A binder for this site on the 2'-5' RNA ligase from Frankia had to satisfy mixed chemistry. Histidines and threonines offered hydrogen bonds, while the surrounding loops set aromatic and aliphatic side chains close to charged ones. Covering the nonpolar patches therefore risked burying polar groups without partners. All structures and binding effects here came from a prediction model, not from bench experiments.

Target sequence: MKDSVRSIGVAIGIPEPFRTELRDWRRRLGDPNAALIVPHVTLLGPTEVASSELPLIEEHLAEVAAGHEAFVIHLRGSGTFRPLSPVVFVTLAMGTSCCELLEKAVRSGPLDRPTRFSYHPHVTVAHELDEAALDRAFDLLAEYRAQFEVTGFELYERGDDCAWRQLRHFPFAGGGGRTRWQDDELR

Starting binder, a helical miniprotein of 94 residues: SAVEQMIKGLEQLARNVVSMSPETAKRMIDIFGTGLQDIIMYNPELADLARKVDKVYSEFLDAVEDEEDDDRIKDLQIRLKDQFVQVLKDFLAQ

This is the structural model for those sequences.
């Protein structure tokens, strides 16, 4: 029995039309990795798992999705992790607390990967560029706005070609139980 | 390259962490770690570096958690700097 190691991630994919808009921005800005993964908000970064673990992980992710309700993300403006990391991103004005709760739930059970780094949900649009290009990205995306409903999340796998491909979508259960509020109303 | 830029980022963090407040140091390390997670998506060779940085950071946070003596806190920040330097040396030796 072969139990190969696979590299997975969990993320909220950005829906159309904003997916195409953000991919177009990545391409225009010259990000060399623009085609390797769709625009997204990361919930779990690259994680090595055994192939035999995947069924349990998928069951876990389905249970997490079943415990959450749709919420709104509002993307608004640009941010950067410079000078420590050469990354420019679009920031969340709404949806941060819901992303935080979802990330915590995803990182439990079979995906319990402890970390002391704080979670900062964001949508990366530029990295691996020189400072002038990152300055342009930061300035050009300062006026970017998008608003959309999040109705689930996805499991992704990195292929041998370094491209990340969706393995499965996990829809939220819908309006069961208590209705959740917009992020900023939770404080 | 992204790898070279992340190495420079950790060097800069190590150089400056002793002169920061513990709160500023935590914020800067969190920023570094978040950016590193983005870069690892395309540079898997950095995964081991990230795990080692997280381990060193976790030990610092545990040690400083209930510490109120400024001199002791500064000693812990000096140890954190030395550990970041060692993580870099180990990574570059491989």
């Amino acid at each position: 029995m072969k139990d190969s190691v696979r590299s997975i991630g969990v993320a909220i994919g950005i829906p159309e039309p904003f997916r195409t808009e953000l991919r177009d921005w990545r391409r225009r800005l010259g990000d060399p990795n623009a085609a390797l993964i769709v625009p997204h908000v990361t919930l779990l970064g690259p994680t090595e798992v055994a192939s035999s673990e995947l069924p349990l992980i998928e069951e876990h992710l389905a249970e997490v999705a079943a415990g959450h309700e749709a919420f709104v993300i509002h993307l608004r403006g640009s941010g950067t992790f410079r000078p420590l990391s050469p990354v420019v991103f679009v920031t969340l004005a709404m949806g941060t607390s819901c992303c935080e709760l979802l990330e915590k739930a995803v990182r439990s059970g079979p995906l319990d990967r402890p970390t002391r780094f704080s979670y900062h949900p964001h949508v990366t649009v530029a990295h691996e560029l020189d400072e002038a290009a990152l300055d342009r990205a930061f300035d050009l995306l300062a006026e970017y706005r998008a608003q959309f409903e999040v109705t689930g999340f996805e499991l992704y796998e990195r292929g041998d070609d370094c491209a990340w491909r969706q393995l499965r979508h996990f829809p939220f259960a819908g309006g069961g139980g208590r209705t959740r509020w917009q992020d900023d109303e939770l404080r | 390259s992204a790898v070279e830029q992340m190495i420079k980022g950790l060097e800069q963090l190590a150089r400056n962490v002793v002169s920061m407040s513990p709160e500023t140091a935590k914020r800067m390390i969190d920023i570094f770690g978040t950016g590193l997670q983005d870069i690892i998506m395309y540079n898997p060779e950095l995964a081991d570096l990230a795990r080692k940085v997280d381990k060193v950071y976790s030990e610092f946070l545990d040690a400083v958690e209930d510490e109120e003596d400024d001199d002791r806190i500064k000693d812990l920040q000096i140890r954190l700097k030395d550990q970041f330097v060692q993580v870099l040396k180990d990574f570059l030796a491989q």

A script chose the substitutions, and each trial was built on and compared with the incumbent, the best design up to that point. Substitutions always refer to the binder.

## Trial 1: along helix 2

Ile31Glu, Phe32Ala, Asp38Asn and Ile39Gln were together computed to be neutral, so the incumbent stayed. Position 31 lost its packing against target Phe81 and Leu84, although Ala32 still reached Leu84. Asn38 kept the hydrogen bond to target His122 but dropped the one to Thr124. Gln39 gave up target Val87 and hydrogen-bonded to Ser85 and His127, which may have offset the losses.

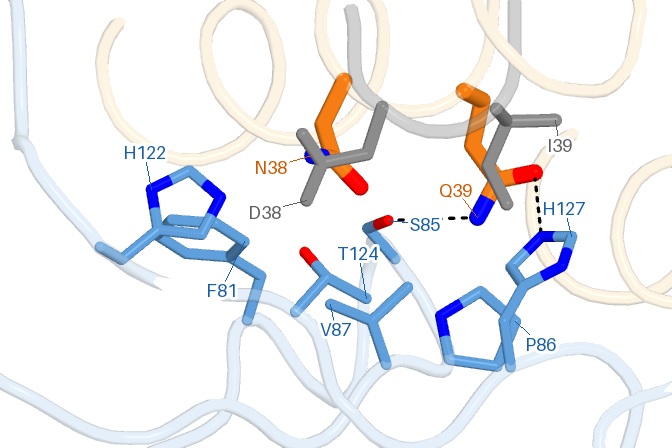
Asp38Asn and Ile39Gln near target Ser85, His122, Thr124 and His127, with old side chains gray, new ones orange and target residues blue. Here and below, any dashes link polar atoms that lie close in one sampled model; a bond that most other predictions lack is treated as absent in the text.

## Trial 2: a pair of valines

Ile31Val with Phe32Val was computed to be strongly unfavorable. Both original residues had rested on target Leu84, with Ile31 also on Phe81, and the variant could not be placed reliably. Smaller side chains alone were a poor explanation, since Glu31 and Ala32 had been tolerated in trial 1. Valine's low helix propensity may have contributed.

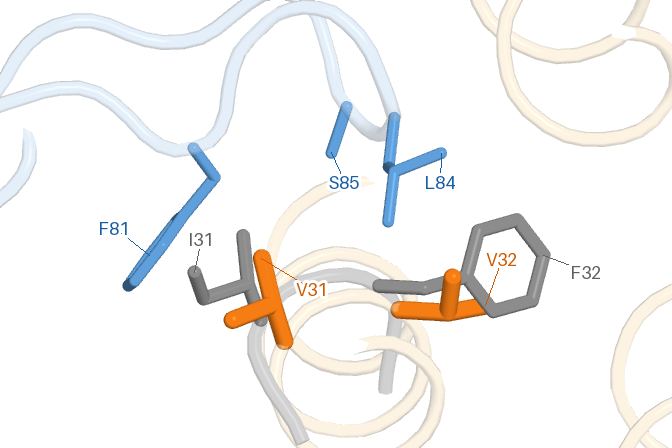
Ile31Val and Phe32Val beside target Phe81, Leu84 and Ser85.

## Trial 3: an aromatic ring and three glutamates

The combination of Gln5Phe, Asp30Glu, Gln37Glu and Asp38Glu was computed to be highly unfavorable, and no dependable binding arrangement emerged. Gln5 had lain on target Pro86, and Gln37 had grazed Pro46. Asp30 had hydrogen-bonded to target Ser118, and Asp38 to His122 and Thr124. Lengthening both aspartates could have made their carboxylates overshoot those partners, though no substitution was tested alone.

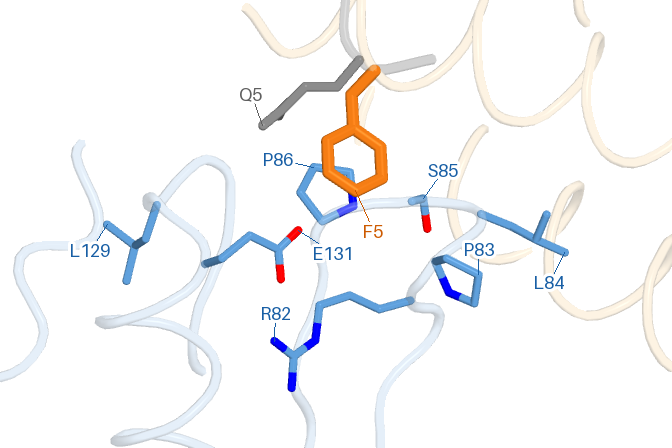
Gln5Phe near target Leu84, Ser85 and Pro86.

## Trial 4: helices 1 and 2

Ala2Glu, Lys26Ile, Met28Phe and Ile40Tyr came next, and their computed effect was very unfavorable. Ala2 had touched target Glu128, Lys26 had brushed Ser118, and Met28 and Ile40 had packed against Leu84 and Pro46 respectively. Charge repulsion from Glu2 or crowding by the new rings was plausible, but the complex was too uncertain to show either.

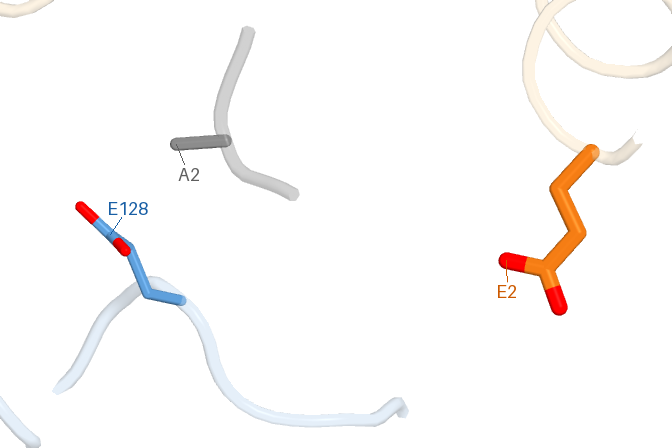
Ala2Glu beside target Glu128, with the variant laid onto the earlier design's pose.

## Trial 5: positions 33 and 54

Gly33Met and Asp54Asn were computed to be favorable, and the pair became the new incumbent. Gly33 had hardly reached target Phe117, whereas Met33 packed against its ring, as binder Gln37 now did too. Asp54 had contacted target Thr115, Arg116 and Phe117; Asn54 instead hydrogen-bonded to the backbone of Pro114.

Replacing glycine probably steadied the helix while covering an aromatic surface. An amide can also donate to a backbone carbonyl, which a carboxylate cannot. The two contributions were not separated.

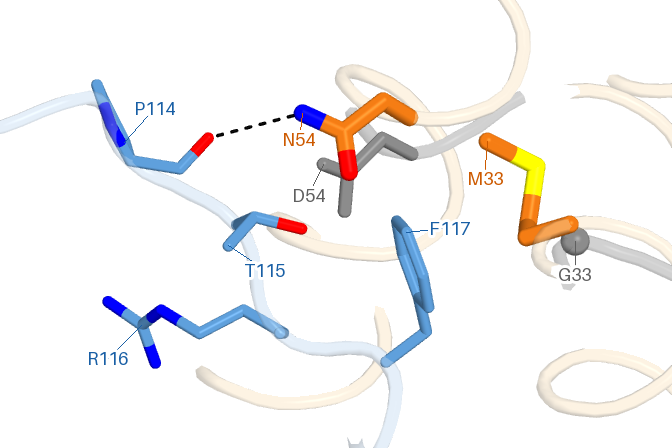
Asp54Asn and Gly33Met alongside target Pro114, Thr115, Arg116 and Phe117.

## Trial 6: four nonpolar positions

A large unfavorable change was computed for Ile31Thr, Phe32Tyr, Ile39Val and Pro44Ala. Thr31 kept target Phe81 but lost Leu84, on which Tyr32 still lay. The shorter Val39 only skimmed target Val87 and His127, and Ala44 largely withdrew from Arg158. Looser packing at several places at once may have added up.

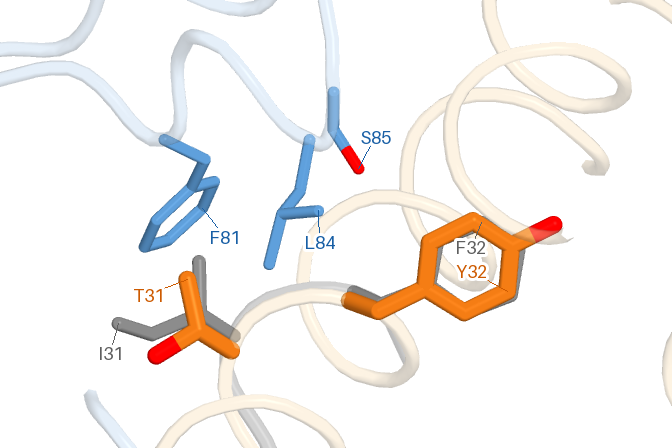
Ile31Thr and Phe32Tyr next to target Phe81, Leu84 and Ser85.

## Trial 7: helices 2 and 3

Met28Phe, Ile39Met, Pro44Ala and Asp62Glu were computed to be unfavorable as a group. Phe28 preserved the contact with target Leu84, but Met39 kept His127 without Val87, and Ala44 again scarcely met Arg158. Glu62 lost the salt bridge that Asp62 had made to target Arg116, suggesting that the acid's length mattered as well as its charge.

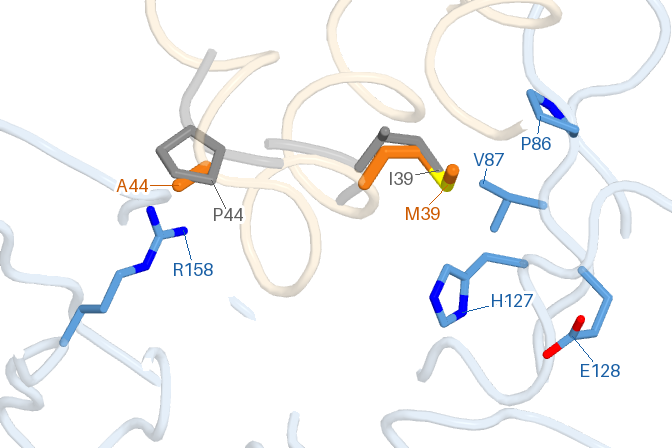
Ile39Met and Pro44Ala with target Val87, His127 and Arg158.

## Trial 8: the end of helix 2 and its loop

For Ile40Val with Asn43Asp, the computed result was unfavorable. Val40 stayed on target Pro46 and added a backbone hydrogen bond to Arg158. Asn43 had hydrogen-bonded to target Glu128, however, and Asp43 put a negative charge beside that carboxylate. Repulsion was the likeliest cause, although binder Ile39 also slipped off target His127 and Asn54 lost its bond to Pro114.

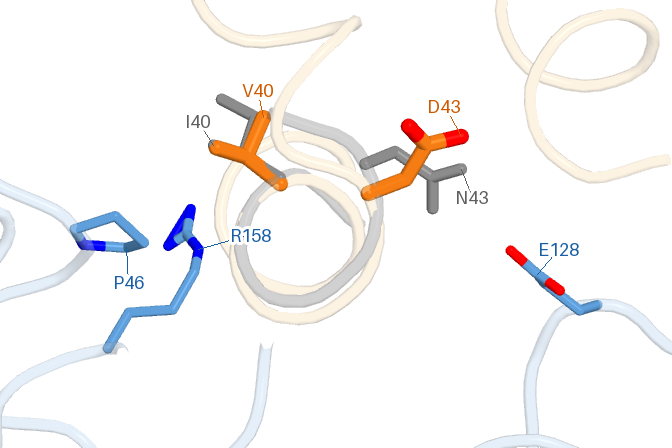
Ile40Val and Asn43Asp near target Pro46, Glu128 and Arg158.

## Trial 9: positions 5 and 61

Gln5Ile plus Leu61Glu was computed to be unfavorable. Like their predecessors, Ile5 packed on target Pro86 and Glu61 on Arg116. That arginine even gained a salt bridge from binder Glu65 and a backbone hydrogen bond from Lys26, so the contacts did not explain the decline.

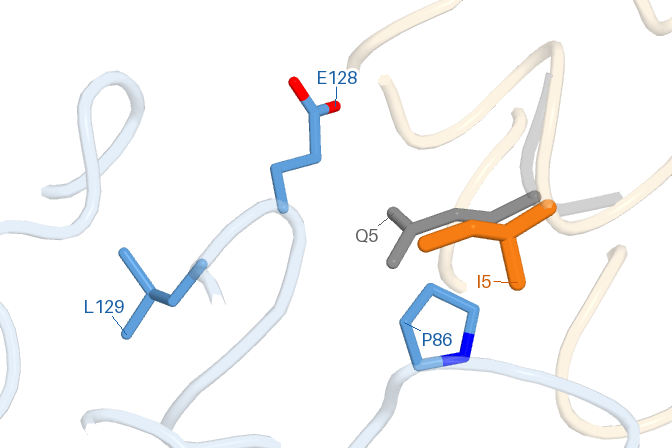
Gln5Ile beside target Pro86, Glu128 and Leu129.

## Trial 10: histidine and arginine

Phe32His and Gln37Arg were computed to be sharply unfavorable. Phe32 had covered target Leu84 and Gln37 had leaned on Phe117, but the variant had no trustworthy position on the target. A more polar ring and a long cation may have suited those nonpolar surroundings poorly.

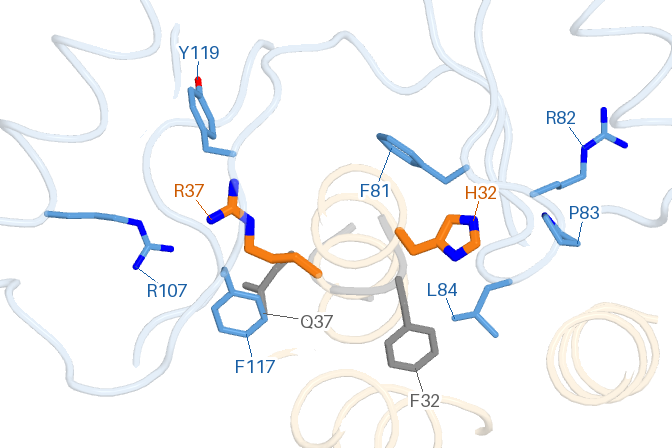
Gln37Arg and Phe32His among target Phe81, Leu84, Arg107 and Phe117.

## Trial 11: from position 34 to 47

Thr34Ile, Ile40Ala, Tyr42Val and Ala47Asp were computed to be strongly favorable, and all four entered the incumbent. Ile34 kept threonine's contacts with target Phe81 and His120 and added Phe117, a natural setting for a hydrocarbon side chain. Ala40 left target Pro46 and made a backbone hydrogen bond to Arg158. Val42 retained target Asn33, Leu36 and His127 while releasing Ile37. Asp47 formed a salt bridge to target Arg158, where alanine had made no lasting contact.

The smaller residues may have let the helix settle more snugly, but no single substitution could be credited. The backbone bond to Arg158 had also appeared in trials 6 and 8, so it was evidently insufficient alone.

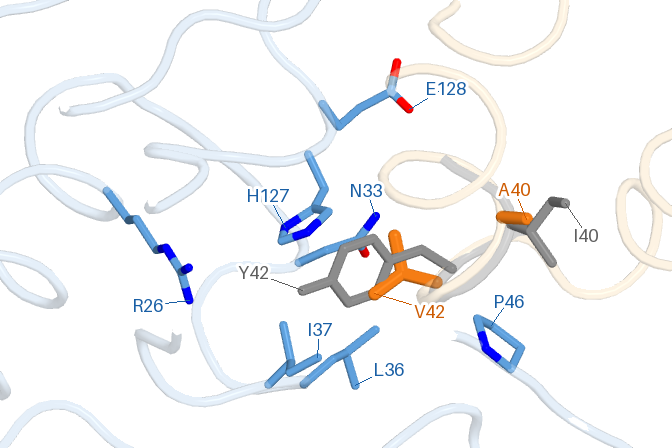
Tyr42Val and Ile40Ala with target Asn33, Leu36, Ile37, Pro46 and His127.

## Trial 12: positions 26 and 61

The computed effect of Lys26Leu with Leu61Phe was unfavorable. Leu26 lost lysine's faint touch on target Ser118, while Phe61 remained against Arg116. Elsewhere, binder Asn54 gained target Thr115, and binder Met41 lost target Ile37. These shifts gave no clear cause, though Leu26 may have left nonpolar surface exposed.

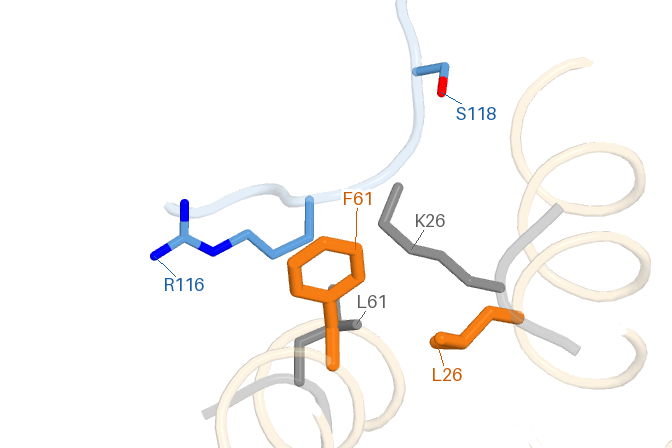
Leu61Phe and Lys26Leu near target Arg116 and Ser118.

## Trial 13: along helix 3

Ser58Ala and Leu61Ile were computed to make essentially no difference and were not kept. Ala58 traded serine's hydrogen bond to the backbone of target Pro114 for packing on Pro114 and Arg116. Ile61 lay against that arginine as leucine had, so a similar aliphatic group apparently served equally well.

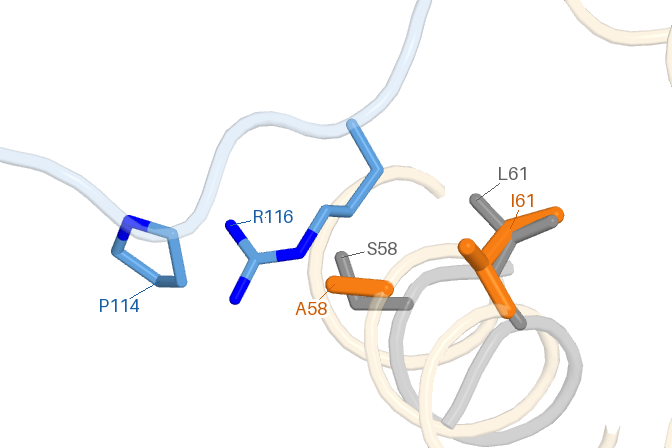
Ser58Ala and Leu61Ile facing target Pro114 and Arg116.

## Trial 14: positions 6 and 61

Pairing Met6Gln with Leu61Glu was computed to be unfavorable. Gln6 kept methionine's contact with target Ser85 and added a hydrogen bond to it, and Glu61 still packed on Arg116. Binder Ala2 lost its backbone bond to target Glu128, and Val42 lost His127. As in trial 9, Glu61 formed no salt bridge, so it may have given up hydrophobic character for little return.

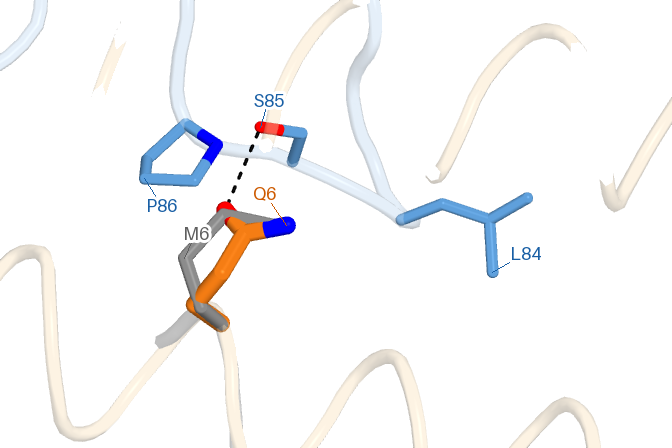
Met6Gln next to target Leu84, Ser85 and Pro86.

## Trial 15: across three helices

Gln12Pro, Asp30Asn, Ile39Lys and Arg51Phe were computed to be markedly unfavorable. Pro12 lost glutamine's contact with target Leu84 and probably distorted helix 1. Lys39 left target His127 and placed a charged side chain against nonpolar Pro86 and Val87. Asn30 preserved aspartate's contacts with target Phe117 and Ser118, and neither residue at 51 engaged the target consistently. The proline and lysine were thus the main suspects.

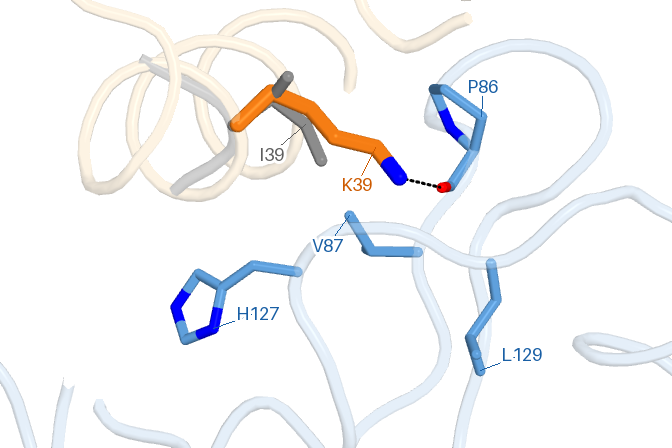
Ile39Lys among target Pro86, Val87, His127 and Leu129.

## Trial 16: positions 12 and 33

With Gln12Arg and Met33Leu, the computed outcome was about even, leaving the incumbent in place. Arg12 extended glutamine's contact with target Leu84 to Pro83, while binder Asn54 lost its bond to target Pro114. Leu33 packed on target Phe117 as methionine had, suggesting that either nonpolar side chain could cover the ring.

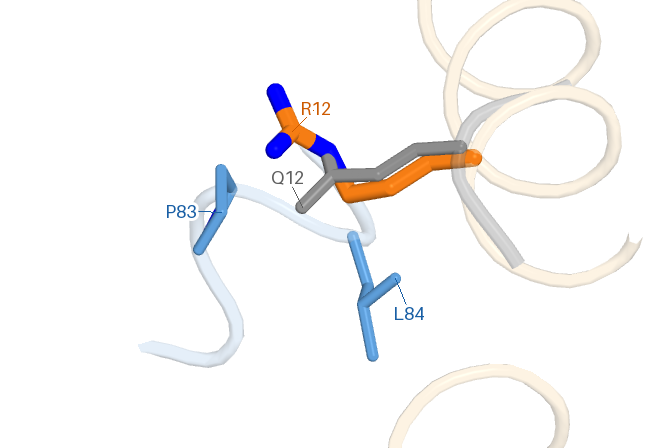
Gln12Arg beside target Pro83 and Leu84.

## The resulting design

The overall best came from trial 11 and carried Gly33Met, Thr34Ile, Ile40Ala, Tyr42Val, Ala47Asp and Asp54Asn. Its modelled interface was confident, and its predicted binding was far more favorable than that of the start.

Final sequence: SAVEQMIKGLEQLARNVVSMSPETAKRMIDIFMIGLQDIAMVNPELDDLARKVNKVYSEFLDAVEDEEDDDRIKDLQIRLKDQFVQVLKDFLAQ

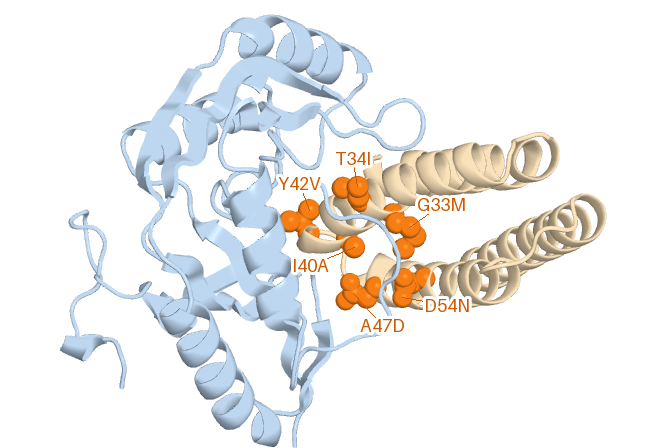
The whole final complex, with the target pale blue, the binder pale orange and side chains that differ from the start as orange spheres.

## What the target asked of a binder

Helix 2 carried most of the modelled interface. The predictions favored methionine or leucine at binder position 33 and isoleucine at 34, against target Phe117 and Phe81, together with compact residues at 40 and 42. The best design also kept binder Ile31 on target Phe81, Phe32 on Leu84, Ile39 on Val87 and His127, and the untested Met41 against Pro46 and Trp164.

Around that packing, the predictions favored short polar side chains with definite partners. Binder Asp30 met target Ser118, Asp38 met His122 and Thr124, and Asn54 met the Pro114 backbone. Binder Asp47 and Asp62 paired with target Arg158 and Arg116, with leucine or isoleucine at 61 alongside the latter.

The predictions argued against acids near target Glu128, lengthening binder Asp30, Asp38 or Asp62, proline within helix 1, lysine at 39, and glutamate or phenylalanine at 61. Every trial changed several residues, so each of these preferences remained an inference from combinations.